The target was a protein from Eubacteriales annotated as containing an RNA polymerase alpha subunit C-terminal domain. Its binding site was a largely helical surface near the N-terminus, mixing acidic side chains with a few hydrophobic and aromatic ones, and the binder was a 113-residue nanobody.

Target sequence: MTGKEQINTLLCRKAFQKDMLERIGIDLDEEKHNVLVEVIESAFHRTDERNAEIIQKRYINFYTLERLADEYGVTKERIRQVVRDFGGVMEDEYFSVRCRRNPTETNPLLNTSVLKAGFSFRTSTALKSNDIDTIGILKQYSEKELLNCTGIGIACVQEIKMRFHKLGISLKQEL

Starting nanobody: QVQLQESGGGLVQPGGSLRLSCAASGTDDPVLLMGWYRQAPGKERELVASITSRGTAKYAESVEGRFTISRDNVKNTLYLQMNSLKPEDTAMYYCRDIFTQSWGQGTQVTVSS

Structure prediction before any mutation:
Amino acid sequence: MTGKEQINTLLCRKAFQKDMLERIGIDLDEEKHNVLVEVIESAFHRTDERNAEIIQKRYINFYTLERLADEYGVTKERIRQVVRDFGGVMEDEYFSVRCRRNPTETNPLLNTSVLKAGFSFRTSTALKSNDIDTIGILKQYSEKELLNCTGIGIACVQEIKMRFHKLGISLKQEL
Amino acid sequence: QVQLQESGGGLVQPGGSLRLSCAASGTDDPVLLMGWYRQAPGKERELVASITSRGTAKYAESVEGRFTISRDNVKNTLYLQMNSLKPEDTAMYYCRDIFTQSWGQGTQVTVSS
Repeated sequence: MTGKEQINTLLCRKAFQKDMLERIGIDLDEEKHNVLVEVIESAFHRTDERNAEIIQKRYINFYTLERLADEYGVTKERIRQVVRDFGGVMEDEYFSVRCRRNPTETNPLLNTSVLKAGFSFRTSTALKSNDIDTIGILKQYSEKELLNCTGIGIACVQEIKMRFHKLGISLKQEL
Repeated sequence: QVQLQESGGGLVQPGGSLRLSCAASGTDDPVLLMGWYRQAPGKERELVASITSRGTAKYAESVEGRFTISRDNVKNTLYLQMNSLKPEDTAMYYCRDIFTQSWGQGTQVTVSS
């Protein structure tokens, strides 16, 4: 059984679906398989080896909480905590994958209108007239690409760079 | 069943370098979470480094900054670049497919003056 086959087995386990996926709102029928594989692989990577073994035994090998408690010399409540903590790691990793795939949905700064981002009237108006409505869209431009936009000159680009620096973000790098 | 074969071990002086390789066979898919473990004489086996199929790496504190784990997903091969080796790094080094808990046979690394 390969690691990919083990992840497929976890995804088919109703107990795993209930404890891990339903809790964080993952729709197994709508979410892409490679996203789920990435999330689970990353969650196991962030989990210490002992606790990762507990999760595998619980959901792949159908171990009871009592059997795990006896085998690892801990209480059933400690095993419940390991399961709960893994669910938290799963949630964090799912959020991270969503951020990478849809950055504008998950960072409120990136959804900020350019009209409300602290730019001068001239700069914000020029950005809007080029259909650059949010910080997230603006971040997708390089300096050269902005200079090619109507009404956006060197002074506007420098203002944008200064404001981005204060916000802790940067424009797209030149290739 | 995934089969793992390590190579690249040997005898090296303190401060030296070695590069370990682990070839995975028996599957057409990339192996997912992989790791290097080591076992010194009289000690328990310990994780040295692990890496996801996307390339995210994690290291034991004792080797961080000196060792680099990497992988080639096309060849299904795992690497460990070991720099600034110390006598304390002397051990049998094992490749592991962490999800399947499959082990390679090991390759000996000896750091001696």

Residues are numbered sequentially along each chain, not by an antibody scheme. Every structure and effect described here came from computational prediction, not from measurement. Each variant was built on, and compared with, the best design so far, called the template.

The first variant changed the binder's threonine 100 to leucine. This CDR3 threonine had rested against the target's Thr2. The substitution was computed to be strongly unfavorable, and the model could no longer place the nanobody with confidence. A larger, purely hydrophobic side chain may have been a poor fit beside the target's N-terminus.

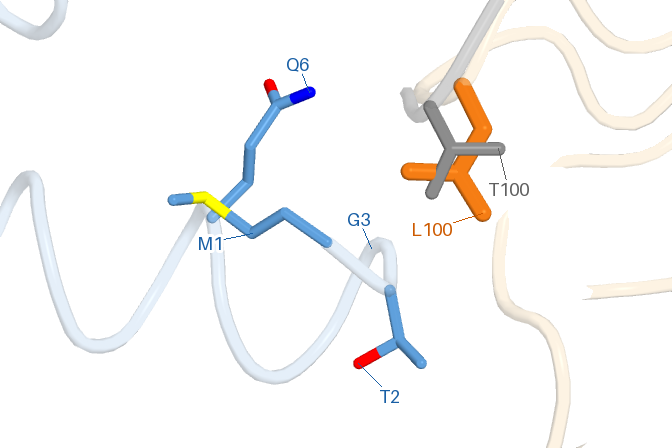
Threonine 100 to leucine near target Met1, Thr2, Gly3 and Gln6, with the old side chain in gray, the new one in orange and target residues in blue. Here and below, any dashes link polar atoms that lie close in one sampled model; the description keeps to bonds found in a majority of the models.

The next paired isoleucine 51 to leucine in CDR2 with arginine 96 to phenylalanine in CDR3. Ile51 had only grazed the target's His45, while Arg96 formed a salt bridge with target Glu49. The pair underperformed badly in silico and gave no reliable binding mode. Losing the salt bridge was a plausible cause, since phenylalanine cannot balance a carboxylate's charge, but the two substitutions were not separated.

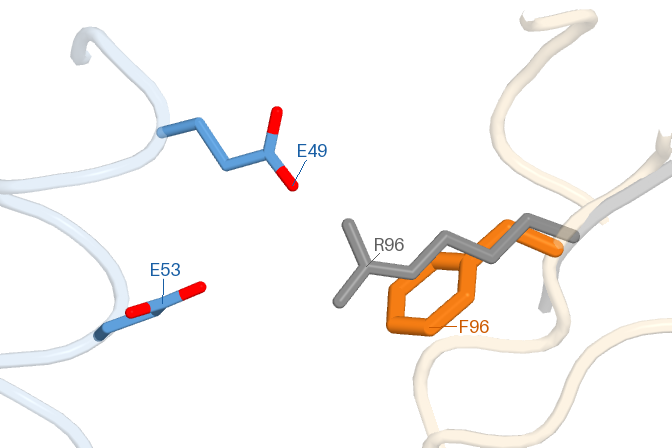
Arginine 96 to phenylalanine, overlaid on the template's pose, with target Glu49 and Glu53.

Elsewhere in CDR2, threonine 56 to tyrosine replaced another residue at the fringe of the target's His45. This variant was predicted to bind more tightly and became the template. The tyrosine made a hydrogen bond to target Arg100, which its greater length probably brought within reach. The binder's Arg54 also no longer sat close to that same positive charge, and its Asp29 came to rest on target Lys4.

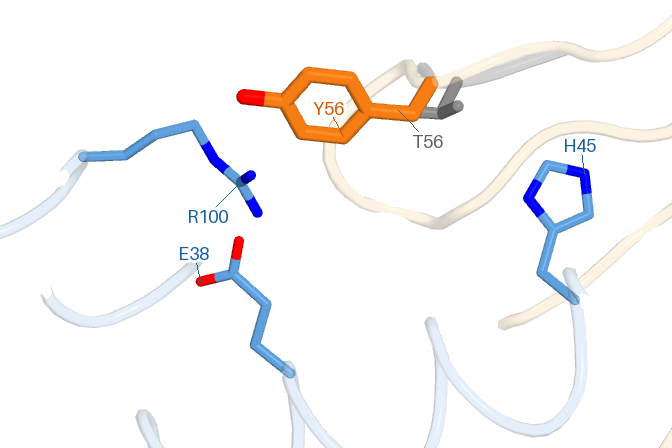
Threonine 56 to tyrosine, with target Glu38, His45 and Arg100.

Phenylalanine 99 to isoleucine altered a well-connected CDR3 residue. Phe99 had nestled against the target's Gly3, Ile7, Glu41 and Phe44, while its backbone hydrogen-bonded to target Gln6 and Gln56. The substitution was predicted to be deleterious, and the binder's placement became uncertain. Isoleucine is also hydrophobic, so the patch seemed to need the size and flat shape of the ring as well.

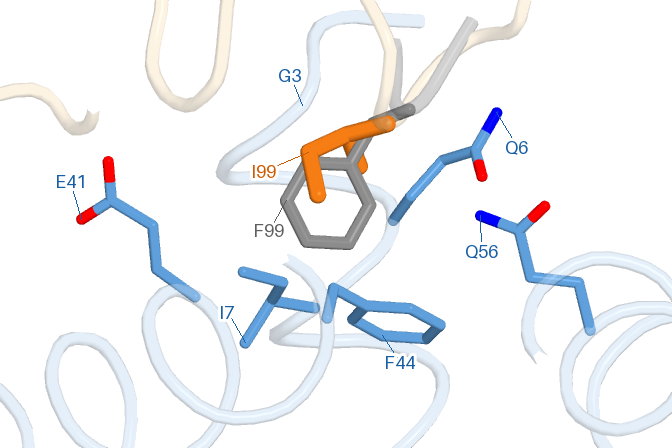
Phenylalanine 99 to isoleucine among target Gly3, Gln6, Ile7, Glu41, Phe44 and Gln56.

In CDR1 came leucine 33 to proline. The leucine had leaned on the target's Phe44 and His45, with a backbone hydrogen bond to target Glu41. The variant was predicted to bind far more weakly, and no dependable complex emerged. Proline has no amide hydrogen to donate, constrains the backbone and reaches less far than leucine, any of which could have disturbed those contacts.

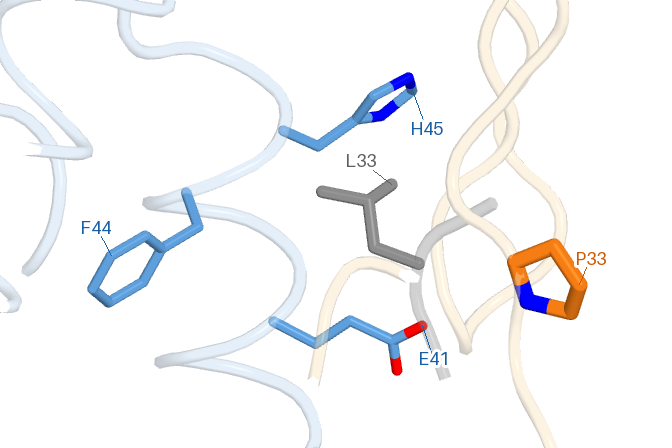
Leucine 33 to proline, overlaid on the template's pose, with target Glu41, Phe44 and His45.

Isoleucine 51 to threonine returned to the CDR2 residue that skimmed the target's His45. It was predicted to be neutral, and the template was kept. Threonine made the same marginal contact, suggesting that this side chain contributed little to the interface.

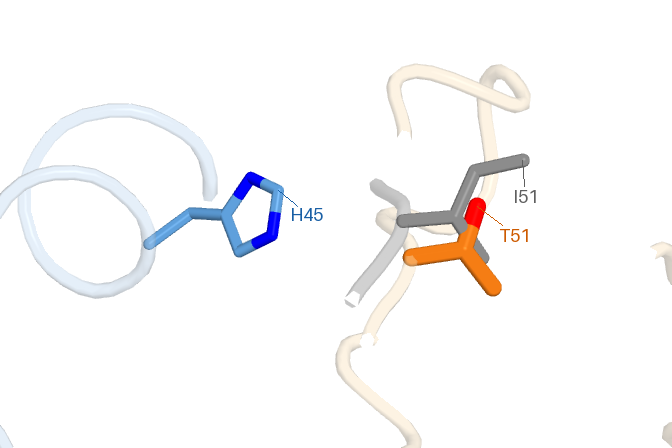
Isoleucine 51 to threonine, with target His45.

Phenylalanine 99 to alanine removed the ring that lay among the target's Gly3, Ile7, Glu41 and Phe44. It underperformed by a wide margin in silico, leaving no trustworthy pose. Alanine has the same backbone groups for hydrogen bonding, so the loss pointed to side-chain packing, and a methyl group presumably covered even less of the patch than isoleucine had.

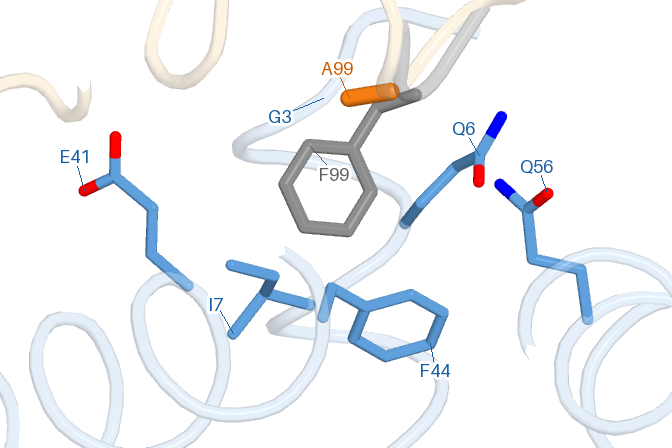
Phenylalanine 99 to alanine, overlaid on the template's pose, with target Gly3, Gln6, Ile7, Glu41, Phe44 and Gln56.

Serine 50 to isoleucine changed a CDR2 residue that hydrogen-bonded to the target's His45 through both side chain and backbone. The effect was computed to be highly unfavorable, and the model did not settle on a docking arrangement. Isoleucine lacks the hydroxyl and adds branched bulk, so it probably both lost a bond and crowded the histidine.

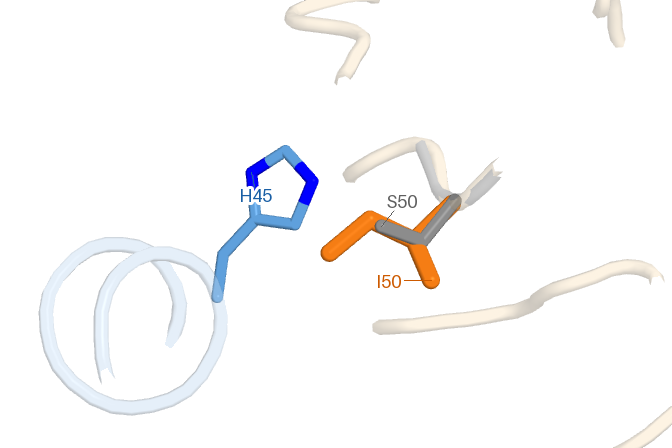
Serine 50 to isoleucine, overlaid on the template's pose, with target His45.

Another variant combined leucine 32 to tryptophan with phenylalanine 99 to tryptophan. Leu32, in CDR1, had touched the target's Gly3, Lys4, Ile7 and Glu41, sharing much of that surface with the binder's Phe99. The combination was predicted to be severely deleterious, with the binding mode left unresolved. There may have been too little room for two indole rings on one patch, although either alone could have been responsible.

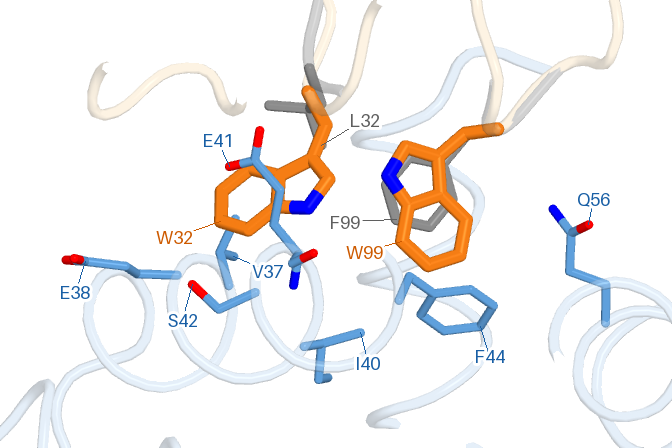
Leucine 32 to tryptophan and phenylalanine 99 to tryptophan, overlaid on the template's pose, with target Val37, Glu38, Ile40, Glu41, Ser42, Phe44 and Gln56.

Isoleucine 98 to valine shortened a CDR3 side chain that just brushed the target's Gln56. The variant performed about as well as the template in silico and was not adopted. Valine brushed the same glutamine, so the missing carbon had apparently been doing little.

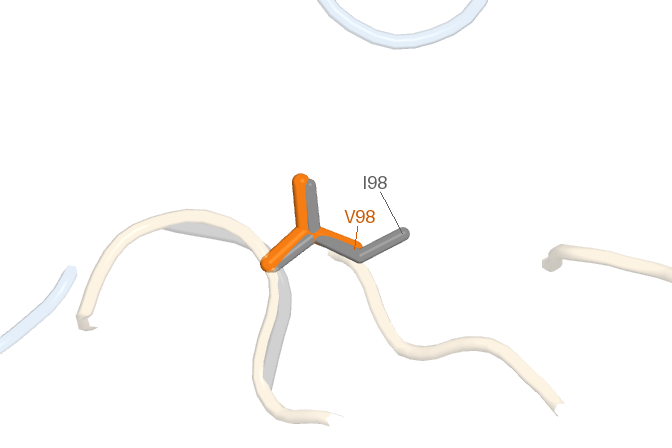
Isoleucine 98 to valine, with no target residue near enough to be drawn.

Aspartate 29 to glutamate in CDR1 was then tried together with arginine 54 to serine in CDR2. Asp29 had lain against the target's Lys4, close to the like charge of target Glu5. Arg54 had packed and formed a salt bridge with target Glu38, but was also near the positive target Arg101. The pair was computed to be favorable, and both substitutions entered the template.

Glu29 now formed a salt bridge with target Lys4, Ser54 hardly met target Glu38, and the binder's Tyr56 settled against target His45. The new ion pair and the relief of repulsion may have outweighed the lost bridge, but neither substitution could be credited individually.

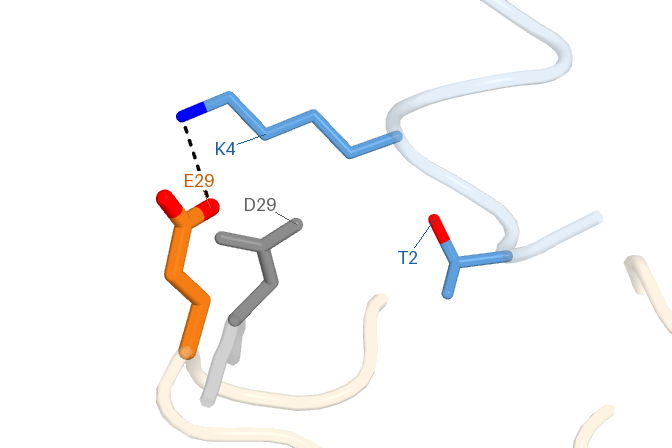
Aspartate 29 to glutamate, with target Thr2 and Lys4.

Leucine 33 to valine came with phenylalanine 99 to glycine. In this template Leu33 contacted the target's His45 and bonded through its backbone to target Glu41, while Phe99 still covered the patch around target Ile7 and Phe44. Predicted binding was much weaker, and the nanobody had no well-defined position. Deleting the ring could have sufficed, given the alanine result, so the effect of valine remained unknown.

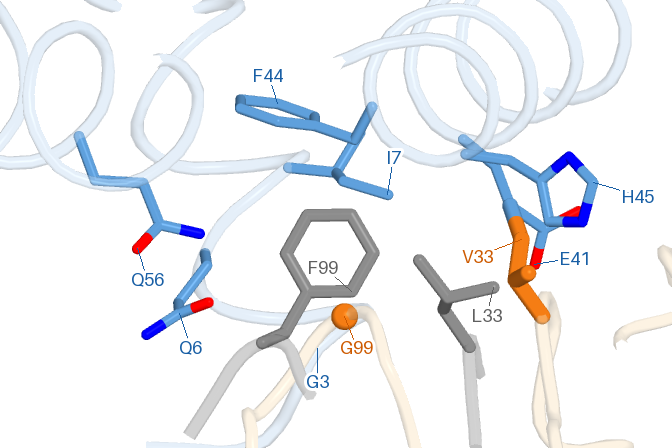
Leucine 33 to valine and phenylalanine 99 to glycine, with target Gly3, Gln6, Ile7, Glu41, Phe44, His45 and Gln56.

Arginine 96 to threonine changed, on its own, the binder residue that paired with the target's Glu49. It was predicted to be strongly deleterious and yielded no convincing complex. Threonine is polar but short and uncharged. As with the earlier variant carrying phenylalanine here, the result suggested that this acidic spot needed a long, positive partner.

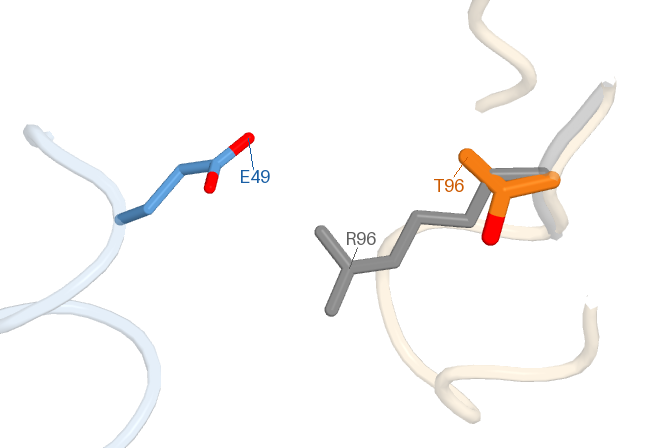
Arginine 96 to threonine, overlaid on the template's pose, with target Glu49.

Two CDR2 substitutions followed together, serine 53 to asparagine and alanine 57 to isoleucine. Ser53 had hydrogen-bonded to the target's Glu41 with both side chain and backbone, and Ala57 had scarcely touched target His45. The variant fell far short of the template in silico, without a credible pose. Asparagine may have spoiled the close geometry around the glutamate, though the added bulk at position 57 could not be ruled out.

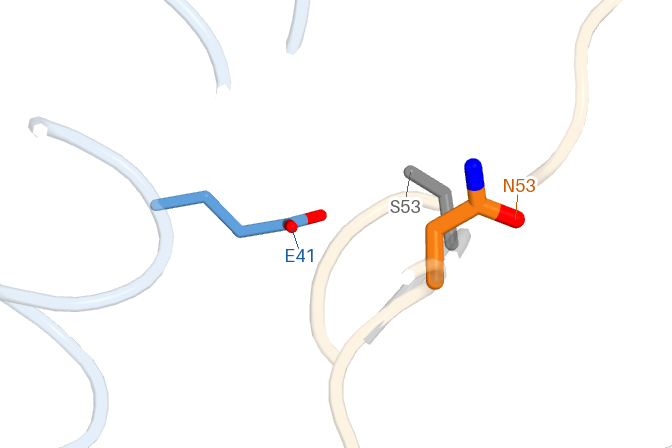
Serine 53 to asparagine, with target Glu41.

Lysine 58 to glutamate reversed a charge in CDR2. The lysine had lain along the target's His45 and hydrogen-bonded to its backbone. The reversal was computed to be very unfavorable, and the predicted arrangement became unreliable. Lysine can donate a hydrogen bond to a backbone carbonyl and a carboxylate cannot, which offered a likely explanation.

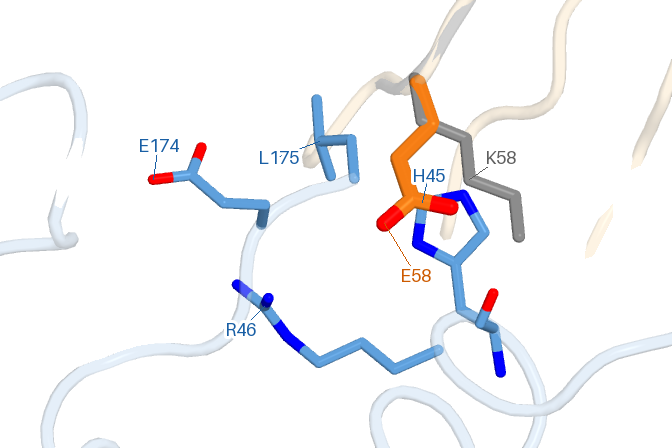
Lysine 58 to glutamate, overlaid on the template's pose, with target His45, Arg46, Glu174 and Leu175.

Isoleucine 98 to tryptophan enlarged a CDR3 residue that by then had no consistent contact with the target. This variant outperformed the template by a large margin in silico and replaced it. The indole packed against the target's Phe44, Ala52, Glu53 and Gln56, probably filling a surface that isoleucine and valine had both been too small to cover.

Other contacts shifted too. The binder's Arg96 added a salt bridge to target Glu53, its Phe99 packed against target Gln6, and its Ser50 regained a backbone hydrogen bond to target His45. The binder's Glu29 and Leu32 lost their contacts with target Lys4, apparently an affordable trade.

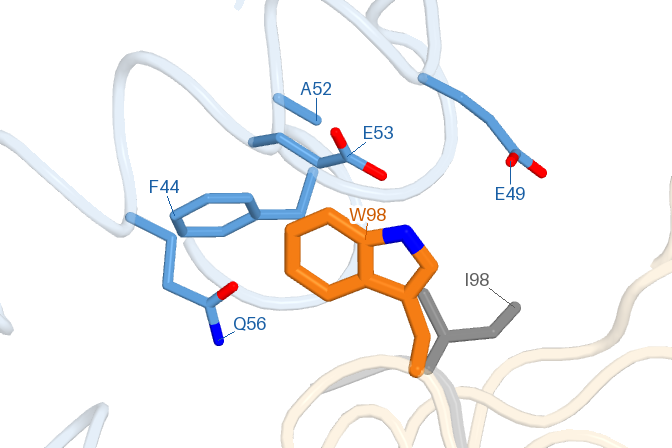
Isoleucine 98 to tryptophan, with target Phe44, Glu49, Ala52, Glu53 and Gln56.

Lysine 58 to aspartate put a shorter acid in place of the lysine that rested on the target's His45 and bonded to its backbone. The variant was predicted to bind much more weakly. Asp58 still touched the histidine and even formed a salt bridge with target Arg46, but the bond to the histidine's backbone was gone. The binder's framework Tyr37 also lost its packing and hydrogen bond with target Glu49, and its Ser50 lost the backbone bond to target His45. Both acids tried here lacked lysine's donor group, and a new ion pair evidently did not make up for the wider disruption.

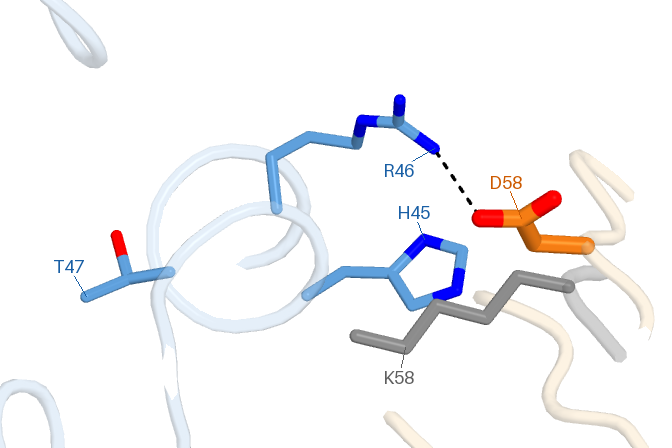
Lysine 58 to aspartate, with target His45, Arg46 and Thr47.

Threonine 52 to asparagine altered a CDR2 residue lying against the target's Glu41 and His45. It was predicted to be neutral, so the template stood. Asparagine kept both contacts, although the binder's Ser50 lost its backbone bond to the histidine. Either small polar side chain seemed to serve.

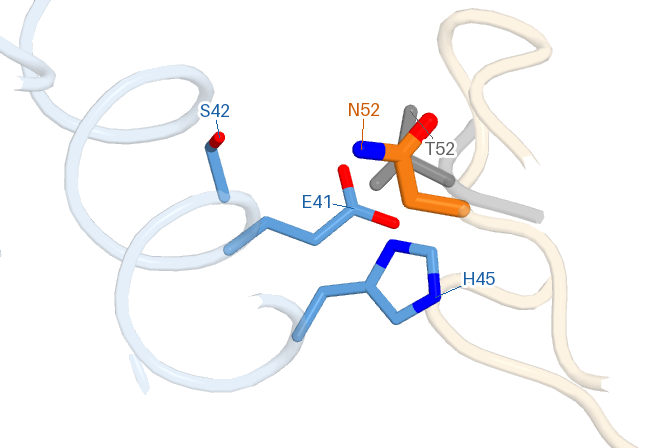
Threonine 52 to asparagine, with target Glu41, Ser42 and His45.

The best design overall carried aspartate 29 to glutamate, arginine 54 to serine, threonine 56 to tyrosine and isoleucine 98 to tryptophan. It far outperformed the starting nanobody in silico, and its interface was predicted with confidence.

Final nanobody: QVQLQESGGGLVQPGGSLRLSCAASGTDEPVLLMGWYRQAPGKERELVASITSSGYAKYAESVEGRFTISRDNVKNTLYLQMNSLKPEDTAMYYCRDWFTQSWGQGTQVTVSS

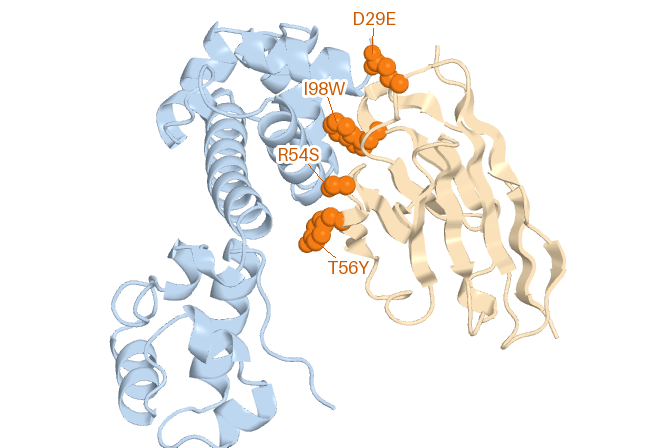
The final complex, with the target in pale blue, the binder in pale orange and the side chains that differ from the start as orange spheres.

For this target, the predictions favored a pair of aromatic residues in CDR3: phenylalanine at binder position 99, against target Gly3, Ile7, Glu41 and Phe44, and tryptophan at 98, spanning target Phe44, Ala52, Glu53 and Gln56. They favored arginine at binder position 96 to meet target Glu49 and Glu53, and a small hydroxyl and a long donor, the binder's Ser50 and Lys58, at target His45. The binder's Leu33 and Ser53 held target Glu41 through hydrogen bonds, and its Leu32 and Tyr37 added packing, though Leu32 and Ser53 were changed only in pairs and Tyr37 not at all.

Binder positions 51 and 52 tolerated threonine and asparagine, respectively. Tyr56 and the Glu29 and Ser54 pair were predicted to be beneficial when introduced, but their new contacts were not prominent in the final model, where Glu29 instead hydrogen-bonded to target Thr2 and lay near target Glu5. In the binder, the predictions argued against shrinking Phe99, enlarging it together with Leu32, removing the charge at 96, or placing an acid at 58, proline at 33, or a bulky hydrophobic side chain at 50 or 100.